Binder substitutions against an AA1-like protein

The target was an AA1-like domain-containing protein from Bipolaris, possibly a single domain of it.

Target sequence: MVSFTTLLTLAAGALAAPAPADTQSPPQQVLPAGYPNPWAWHVEDFEAGCVRSGCYYRFNLSVPATEAYPQGGKYSCSGTENGEFGNENTFEDCSIVGDDNAATAAAKLGRRINSEPPKQLYVSFLKPGSAADQTNPYNFTAITTDWTYNAFVAVDEEFDVYPTIWQQYPLPQSKVA

Starting minibinder: SKEEKREEAKEVLQKYYKEGKIDEEMLREINAFINIFFLGKSENKETIKEHREELEELIKDHPELKEELDELLN

All structures and binding changes described here were predicted by computation, and none was observed in an experiment.

Design 1. Once asparagine was put in place of the binder's Ile36, the predicted interaction was severely undermined. From helix 2, isoleucine had packed against the target's Gly54, Cys55, Tyr56 and Thr80. With asparagine, the complex could not be modelled reliably, so there were no new contacts to read. A polar amide probably made a poor substitute for a branched hydrocarbon on this patch.

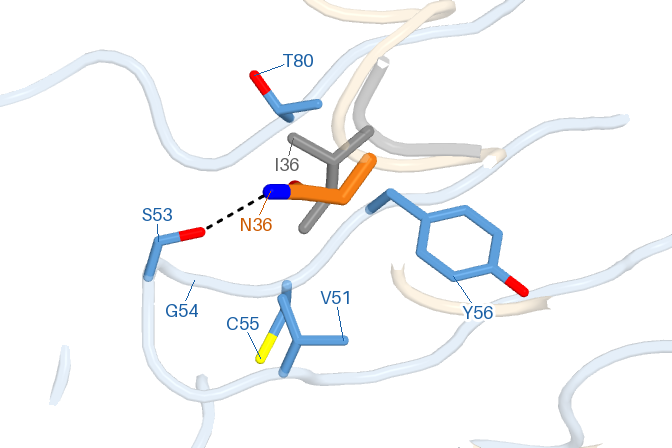
Asparagine (orange) in place of Ile36 (gray), with target residues in blue, including Gly54, Cys55, Tyr56 and Thr80. Each close-up shows one of several predicted models, with close polar atoms joined by dashes; only those that persist from model to model count as bonds in the text.

Design 2. With serine in place of the binder's Lys41, the computed affinity came out behind that of the starting design. This loop lysine had lain against the target's Glu92 and formed a salt bridge with it, whereas serine only grazed Thr80 and Glu92. A new hydrogen bond from the binder's Asn35 to the target's Glu47 apparently could not make up for the lost reach and charge.

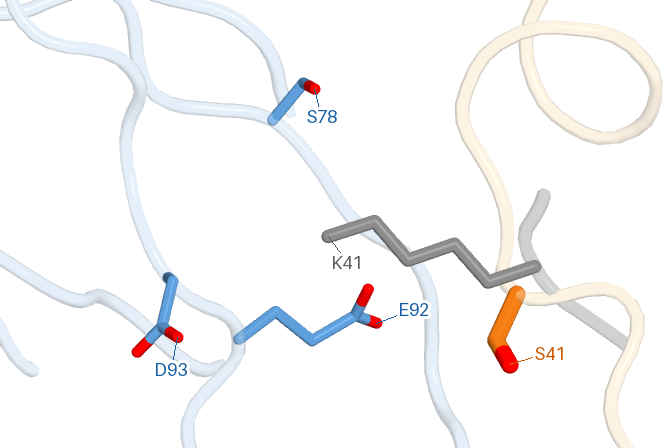
Serine in place of Lys41, with the target's Ser78, Glu92 and Asp93.

Design 3. Following the substitution of arginine for the binder's Thr47, the binder was predicted to hold the target more strongly. Threonine, on helix 3, had made no lasting contact. Arginine hydrogen-bonded to the backbone of the target's Ser53 and Gly83, and its long side chain, tipped with donors suited to carbonyl oxygens, probably supplied a new anchor. Although the binder's Glu24 and Ala32 lost some packing, this became the best design so far, and Arg47 was carried forward.

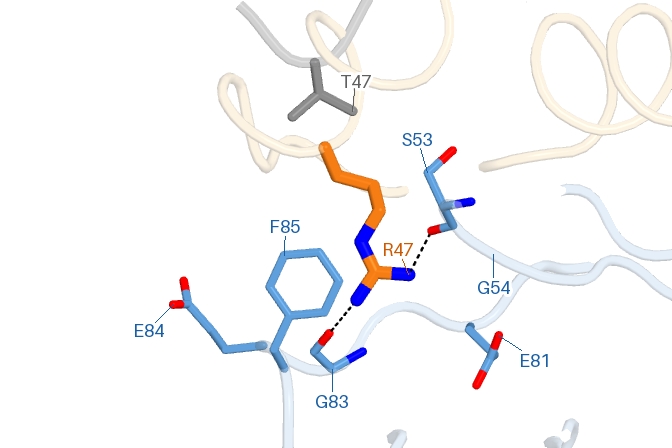
Arginine in place of Thr47, with target residues including Ser53, Glu81, Gly83 and Phe85.

Design 4. Once tyrosine stood in place of the binder's Asn35, the modelled interaction was greatly weakened relative to design 3. This helix 2 asparagine had hydrogen-bonded to the target's Glu47 and Tyr56 while resting against the Tyr56 ring. The variant gave no trustworthy binding arrangement. A bulky ring presumably could not fit where the compact amide had made its bonds.

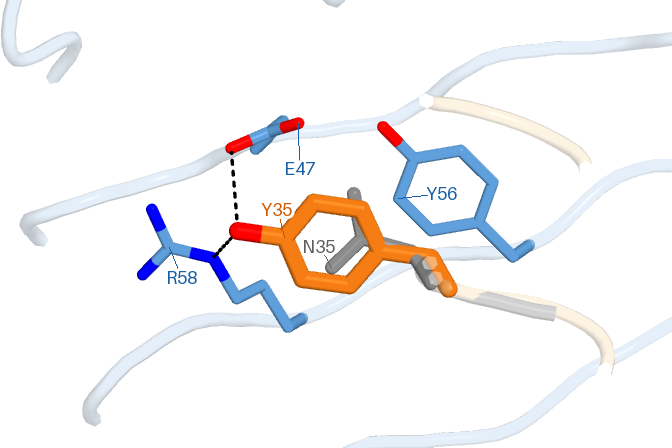
Tyrosine in place of Asn35, with the target's Glu47, Tyr56 and Arg58.

Design 5. With tyrosine in place of the binder's Lys41, predicted affinity fell far behind the best design so far. In design 3, lysine packed against the target's Glu92 and hydrogen-bonded to the Asp93 backbone. Tyrosine merely brushed Glu92, and the binder's His51 stopped packing against the target's Ser53. Size alone seemed no replacement for a flexible, positively charged side chain beside these acidic residues.

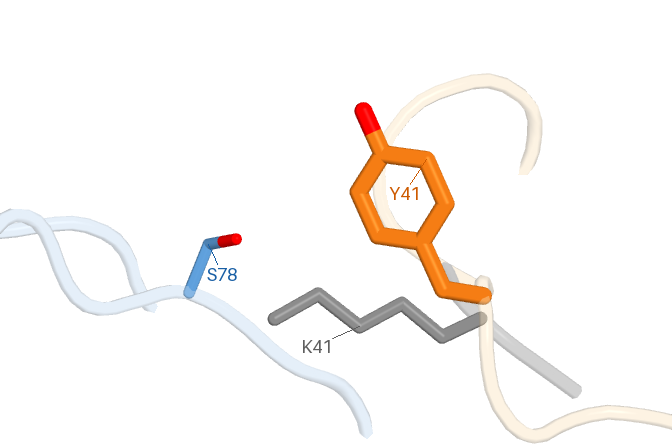
Tyrosine in place of Lys41 near the target's Ser78, with the earlier binder superimposed on the new pose.

Design 6. With asparagine in place of the binder's Arg47, binding was expected to be weaker than in design 3. The hydrogen bonds to the target's Ser53 and Gly83 backbone gave way to glancing contact with Ser53 and Asn82, and the binder's Lys41 lost its bond to the target's Asp93. Asparagine can also donate hydrogen bonds, but was probably too short to span this gap.

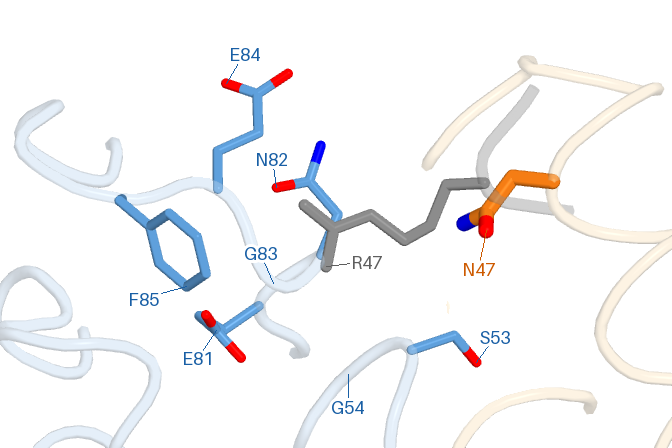
Asparagine in place of Arg47, with target residues including Ser53, Asn82 and Gly83.

Design 7. Once methionine was put in place of the binder's Gly40, the computed interaction was undermined. The loop glycine had only skimmed the target's Thr80, and methionine found no steady partner. Some packing appeared elsewhere, but the binder's Lys41 lost its hold on the target's Glu92 and Asp93, and Arg47 lost its bond to the target's Gly83. Glycine may have allowed a backbone turn that positioned these anchors.

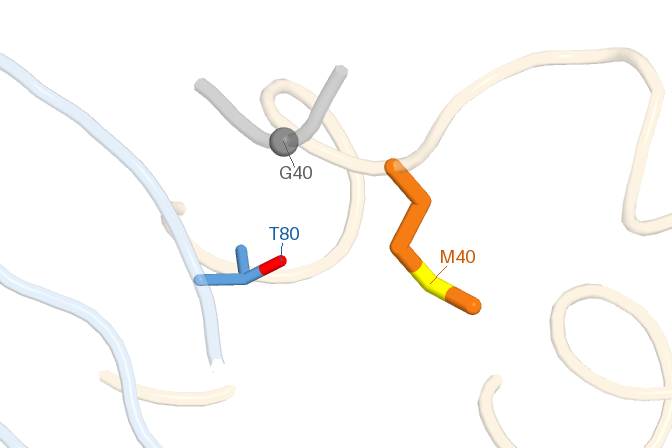
Methionine in place of Gly40, with the target's Thr80.

Design 8. With tyrosine in place of the binder's Leu27, predicted affinity came out ahead of design 3. The local contacts did not explain this: leucine, on helix 2, had packed against the target's Phe152, while tyrosine scarcely met it. The binder's Asn44 did gain a hydrogen bond to the target's Gly83 backbone, so the benefit may have been indirect. This became the best design so far, carrying Tyr27 and Arg47.

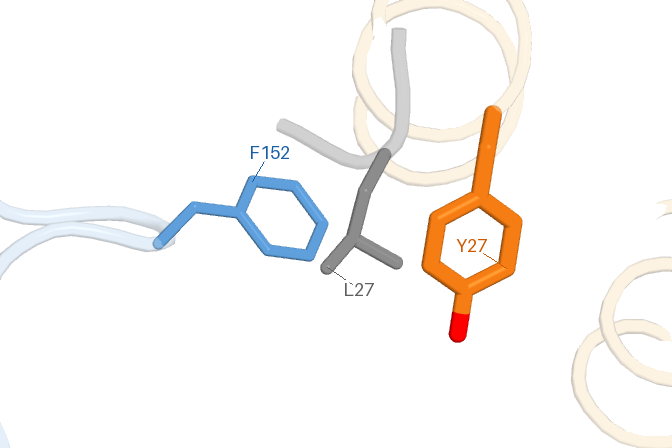
Tyrosine in place of Leu27, with the target's Phe152.

Design 9. Following the substitution of glycine for the binder's Arg47, predicted binding was much weaker than in design 8. Glycine kept neither the Ser53 nor the Gly83 bond to the target, and the binder shifted. Its Ile36, Asn44 and Glu54 lost contacts with the target's Thr80, Gly83 and Val51, respectively. Removing the side chain probably released an anchor, and glycine may also have loosened helix 3.

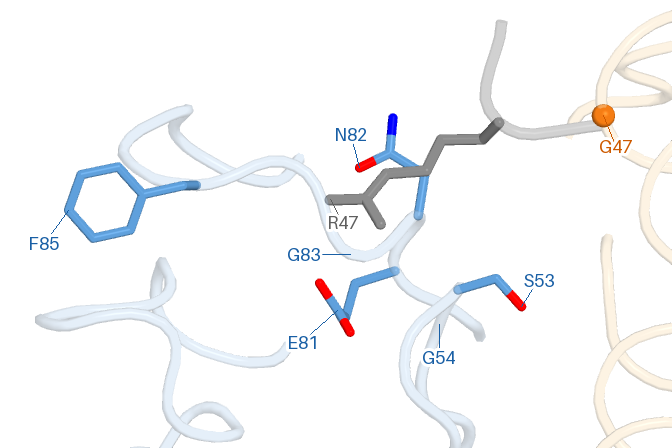
Glycine in place of Arg47, with target residues including Ser53, Gly83 and Phe85.

Design 10. With phenylalanine in place of the binder's Leu39, the modelled interaction was preserved at about the level of design 8. Both side chains packed from helix 2 against the target's Tyr56, Arg58 and Ser78, although a backbone hydrogen bond to Ser78 appeared only with leucine. The surface seemed to accept either hydrophobic shape without rewarding the larger one. Leucine was retained.

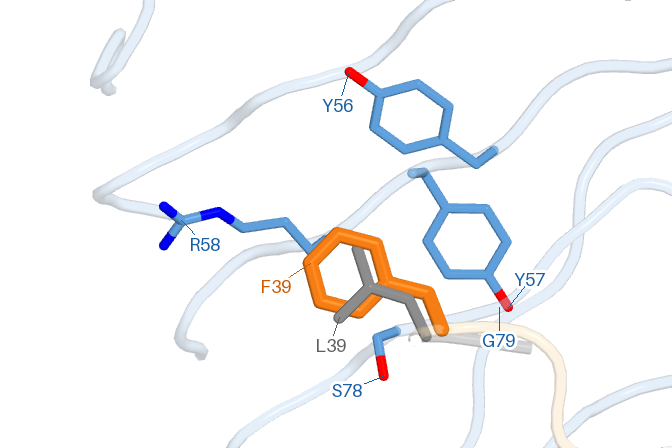
Phenylalanine in place of Leu39, with target residues including Tyr56, Arg58 and Ser78.

Design 11. With phenylalanine in place of the binder's Asn35, computed affinity came out far behind the best design so far. The ring packed against the target's Tyr56 and Arg58 but could not reproduce asparagine's hydrogen bonds to Glu47 and Tyr56. The binder moved, and its Leu39 lost packing against the target's Tyr56 and Ser78. Together with design 4, this suggested that the site needed a small polar residue.

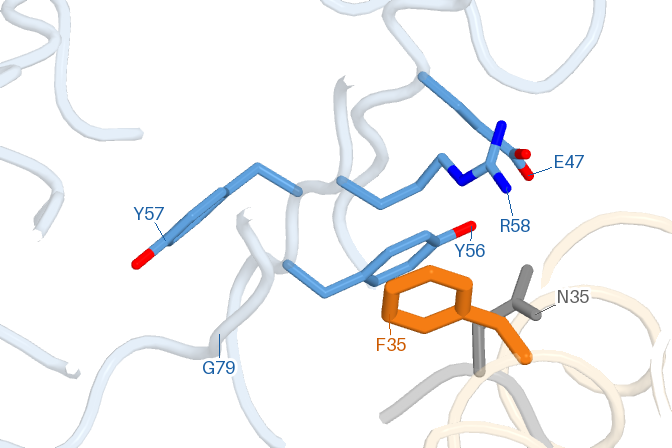
Phenylalanine in place of Asn35, with target residues including Glu47, Tyr56 and Arg58.

Design 12. With proline in place of the binder's Lys41, the binder was predicted to bind far more weakly. In design 8, lysine bonded to the target's Ser78 and Asp93 backbone, and engaged Glu92 through packing and its own backbone. Proline made only faint contact with the target's Thr80, and the binder's Leu39, Asn44 and Glu54 also lost contacts. Lacking both a charged tip and a backbone NH, proline was probably unable to maintain this network.

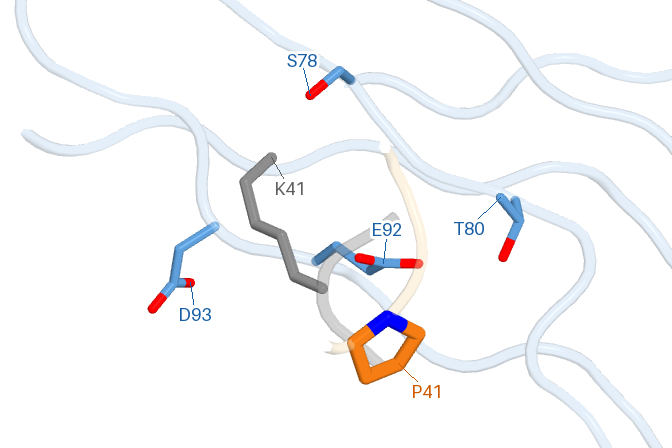
Proline in place of Lys41, with the target's Ser78, Thr80, Glu92 and Asp93.

Design 13. Once tyrosine was put in place of the binder's Phe33, the predicted interaction was weakened. Both rings packed from helix 2 against the target's Val51. However, the binder's Glu54 lost its contacts with the target's Val51 and Arg52 backbone, and Asn44 lost its bond to the target's Gly83. The added hydroxyl may have disturbed the seating of nearby helix 3.

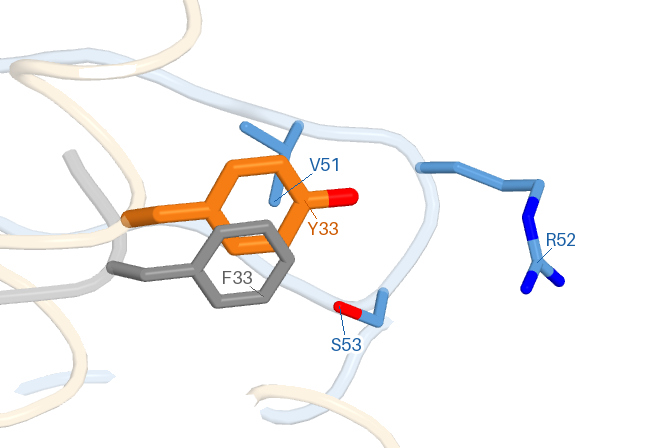
Tyrosine in place of Phe33, with the target's Val51, Arg52 and Ser53.

Design 14. With asparagine in place of the binder's Ile36, this time in design 8, the expected affinity came out far behind. Isoleucine had packed against the target's Tyr56 and Thr80. Asparagine met Val51 and Tyr56 instead, while the binder's Phe33 lost the target's Val51 and Asn44 lost its Gly83 bond. As in design 1, the patch appeared to need a nonpolar side chain.

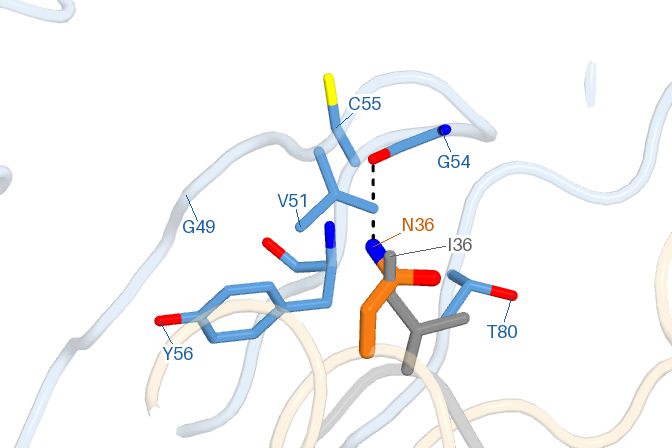
Asparagine in place of Ile36, with target residues including Val51, Tyr56 and Thr80.

Design 15. Following the substitution of phenylalanine for the binder's Arg47, modelled binding was much weaker. The ring made no persistent contact where arginine had bonded to the target's Ser53 and Gly83. The binder was displaced, and its Asn44, His51 and Glu54 lost contacts too. Taken with threonine, asparagine and glycine, this implied that the position needed length and hydrogen-bond donors together.

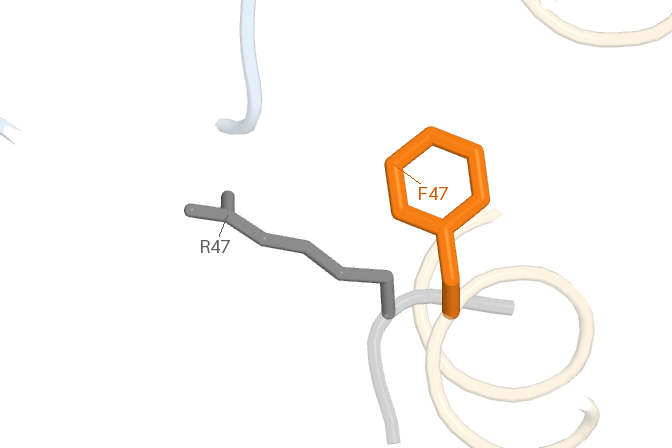
Phenylalanine in place of Arg47, with the earlier binder superimposed on the new pose and no target residue near enough to draw.

Design 16. With aspartate in place of the binder's Asn31, the computed interaction stayed about as it was in design 8. This helix 2 asparagine had no stable target contact in that design. Aspartate brought a negative charge close to the target's Glu47, and the binder's Asn44 lost its bond to the target's Gly83. The contacts did not explain why neither carried a clear cost. The substitution was not kept.

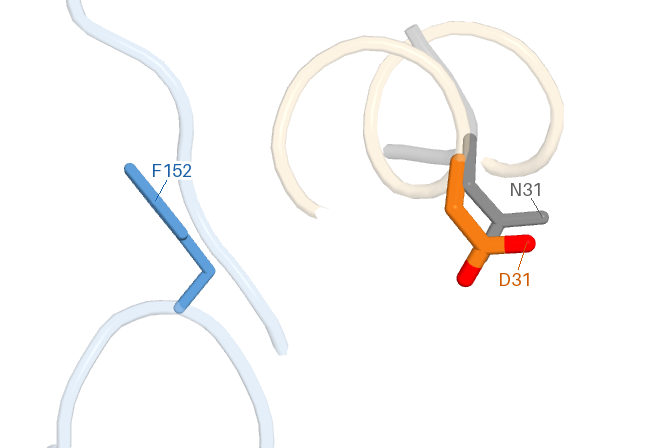
Aspartate in place of Asn31, with the target's Phe152.

Design 17. With tyrosine in place of the binder's Asn31, predicted affinity came out ahead of the best design so far. Where asparagine had held nothing steadily, tyrosine hydrogen-bonded to the target's Glu47 and packed against Glu47 and Phe152. A long aromatic side chain with a hydroxyl probably suited this pairing of a carboxylate and a ring, which the shorter residues had left unused. Tyr31 was kept.

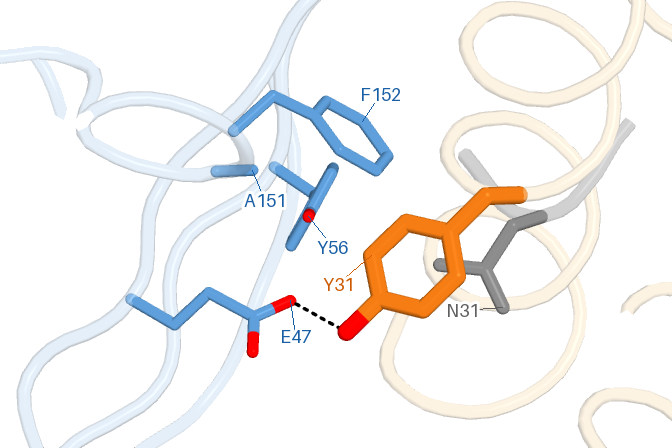
Tyrosine in place of Asn31, with the target's Glu47, Tyr56, Ala151 and Phe152.

Design 17 was the best overall. It combined Tyr27, Tyr31 and Arg47, had a confidently modelled interface, and was predicted to bind far better than the starting design.

Final sequence: SKEEKREEAKEVLQKYYKEGKIDEEMYREIYAFINIFFLGKSENKERIKEHREELEELIKDHPELKEELDELLN

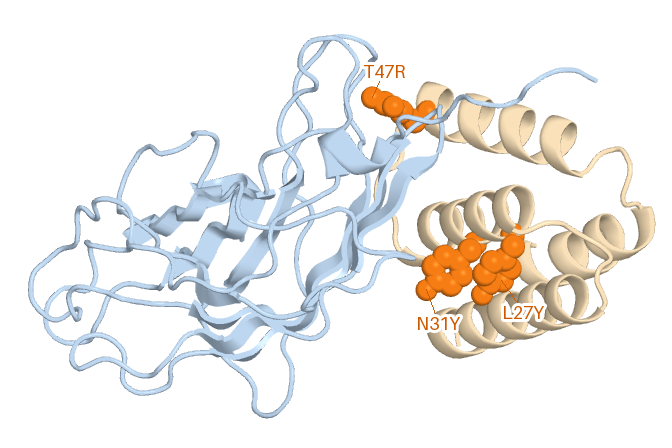
The final complex, with the target in pale blue, the binder in pale orange and the side chains changed from the start as orange spheres.

Along the binder's helix 2, the predictions favored nonpolar packing around a compact polar residue. Phe33 covered the target's Val51, Ile36 met Tyr56 and Thr80, and leucine or phenylalanine at position 39 lay against Tyr56, Arg58 and Ser78. Among them, Asn35 bonded to the target's Glu47 and Tyr56. Tyrosine was favored at binder positions 27 and 31, both packing against the target's Phe152 in the final model, with Tyr31 also bonding to the target's Glu47.

In the binder's loop and helix 3, the predictions favored long, positively charged hydrogen-bond donors: Lys41 for the target's Ser78, Glu92 and Asp93, and Arg47 for the Ser53 and Gly83 backbone. The binder's Asn44, His51 and Glu54 added contacts around the target's Gly83 and Ser53, but were never varied.

The predictions argued against an aromatic ring at binder position 35, a polar amide at 36, an added hydroxyl at 33, methionine in place of Gly40, and short or aromatic replacements for Lys41 and Arg47.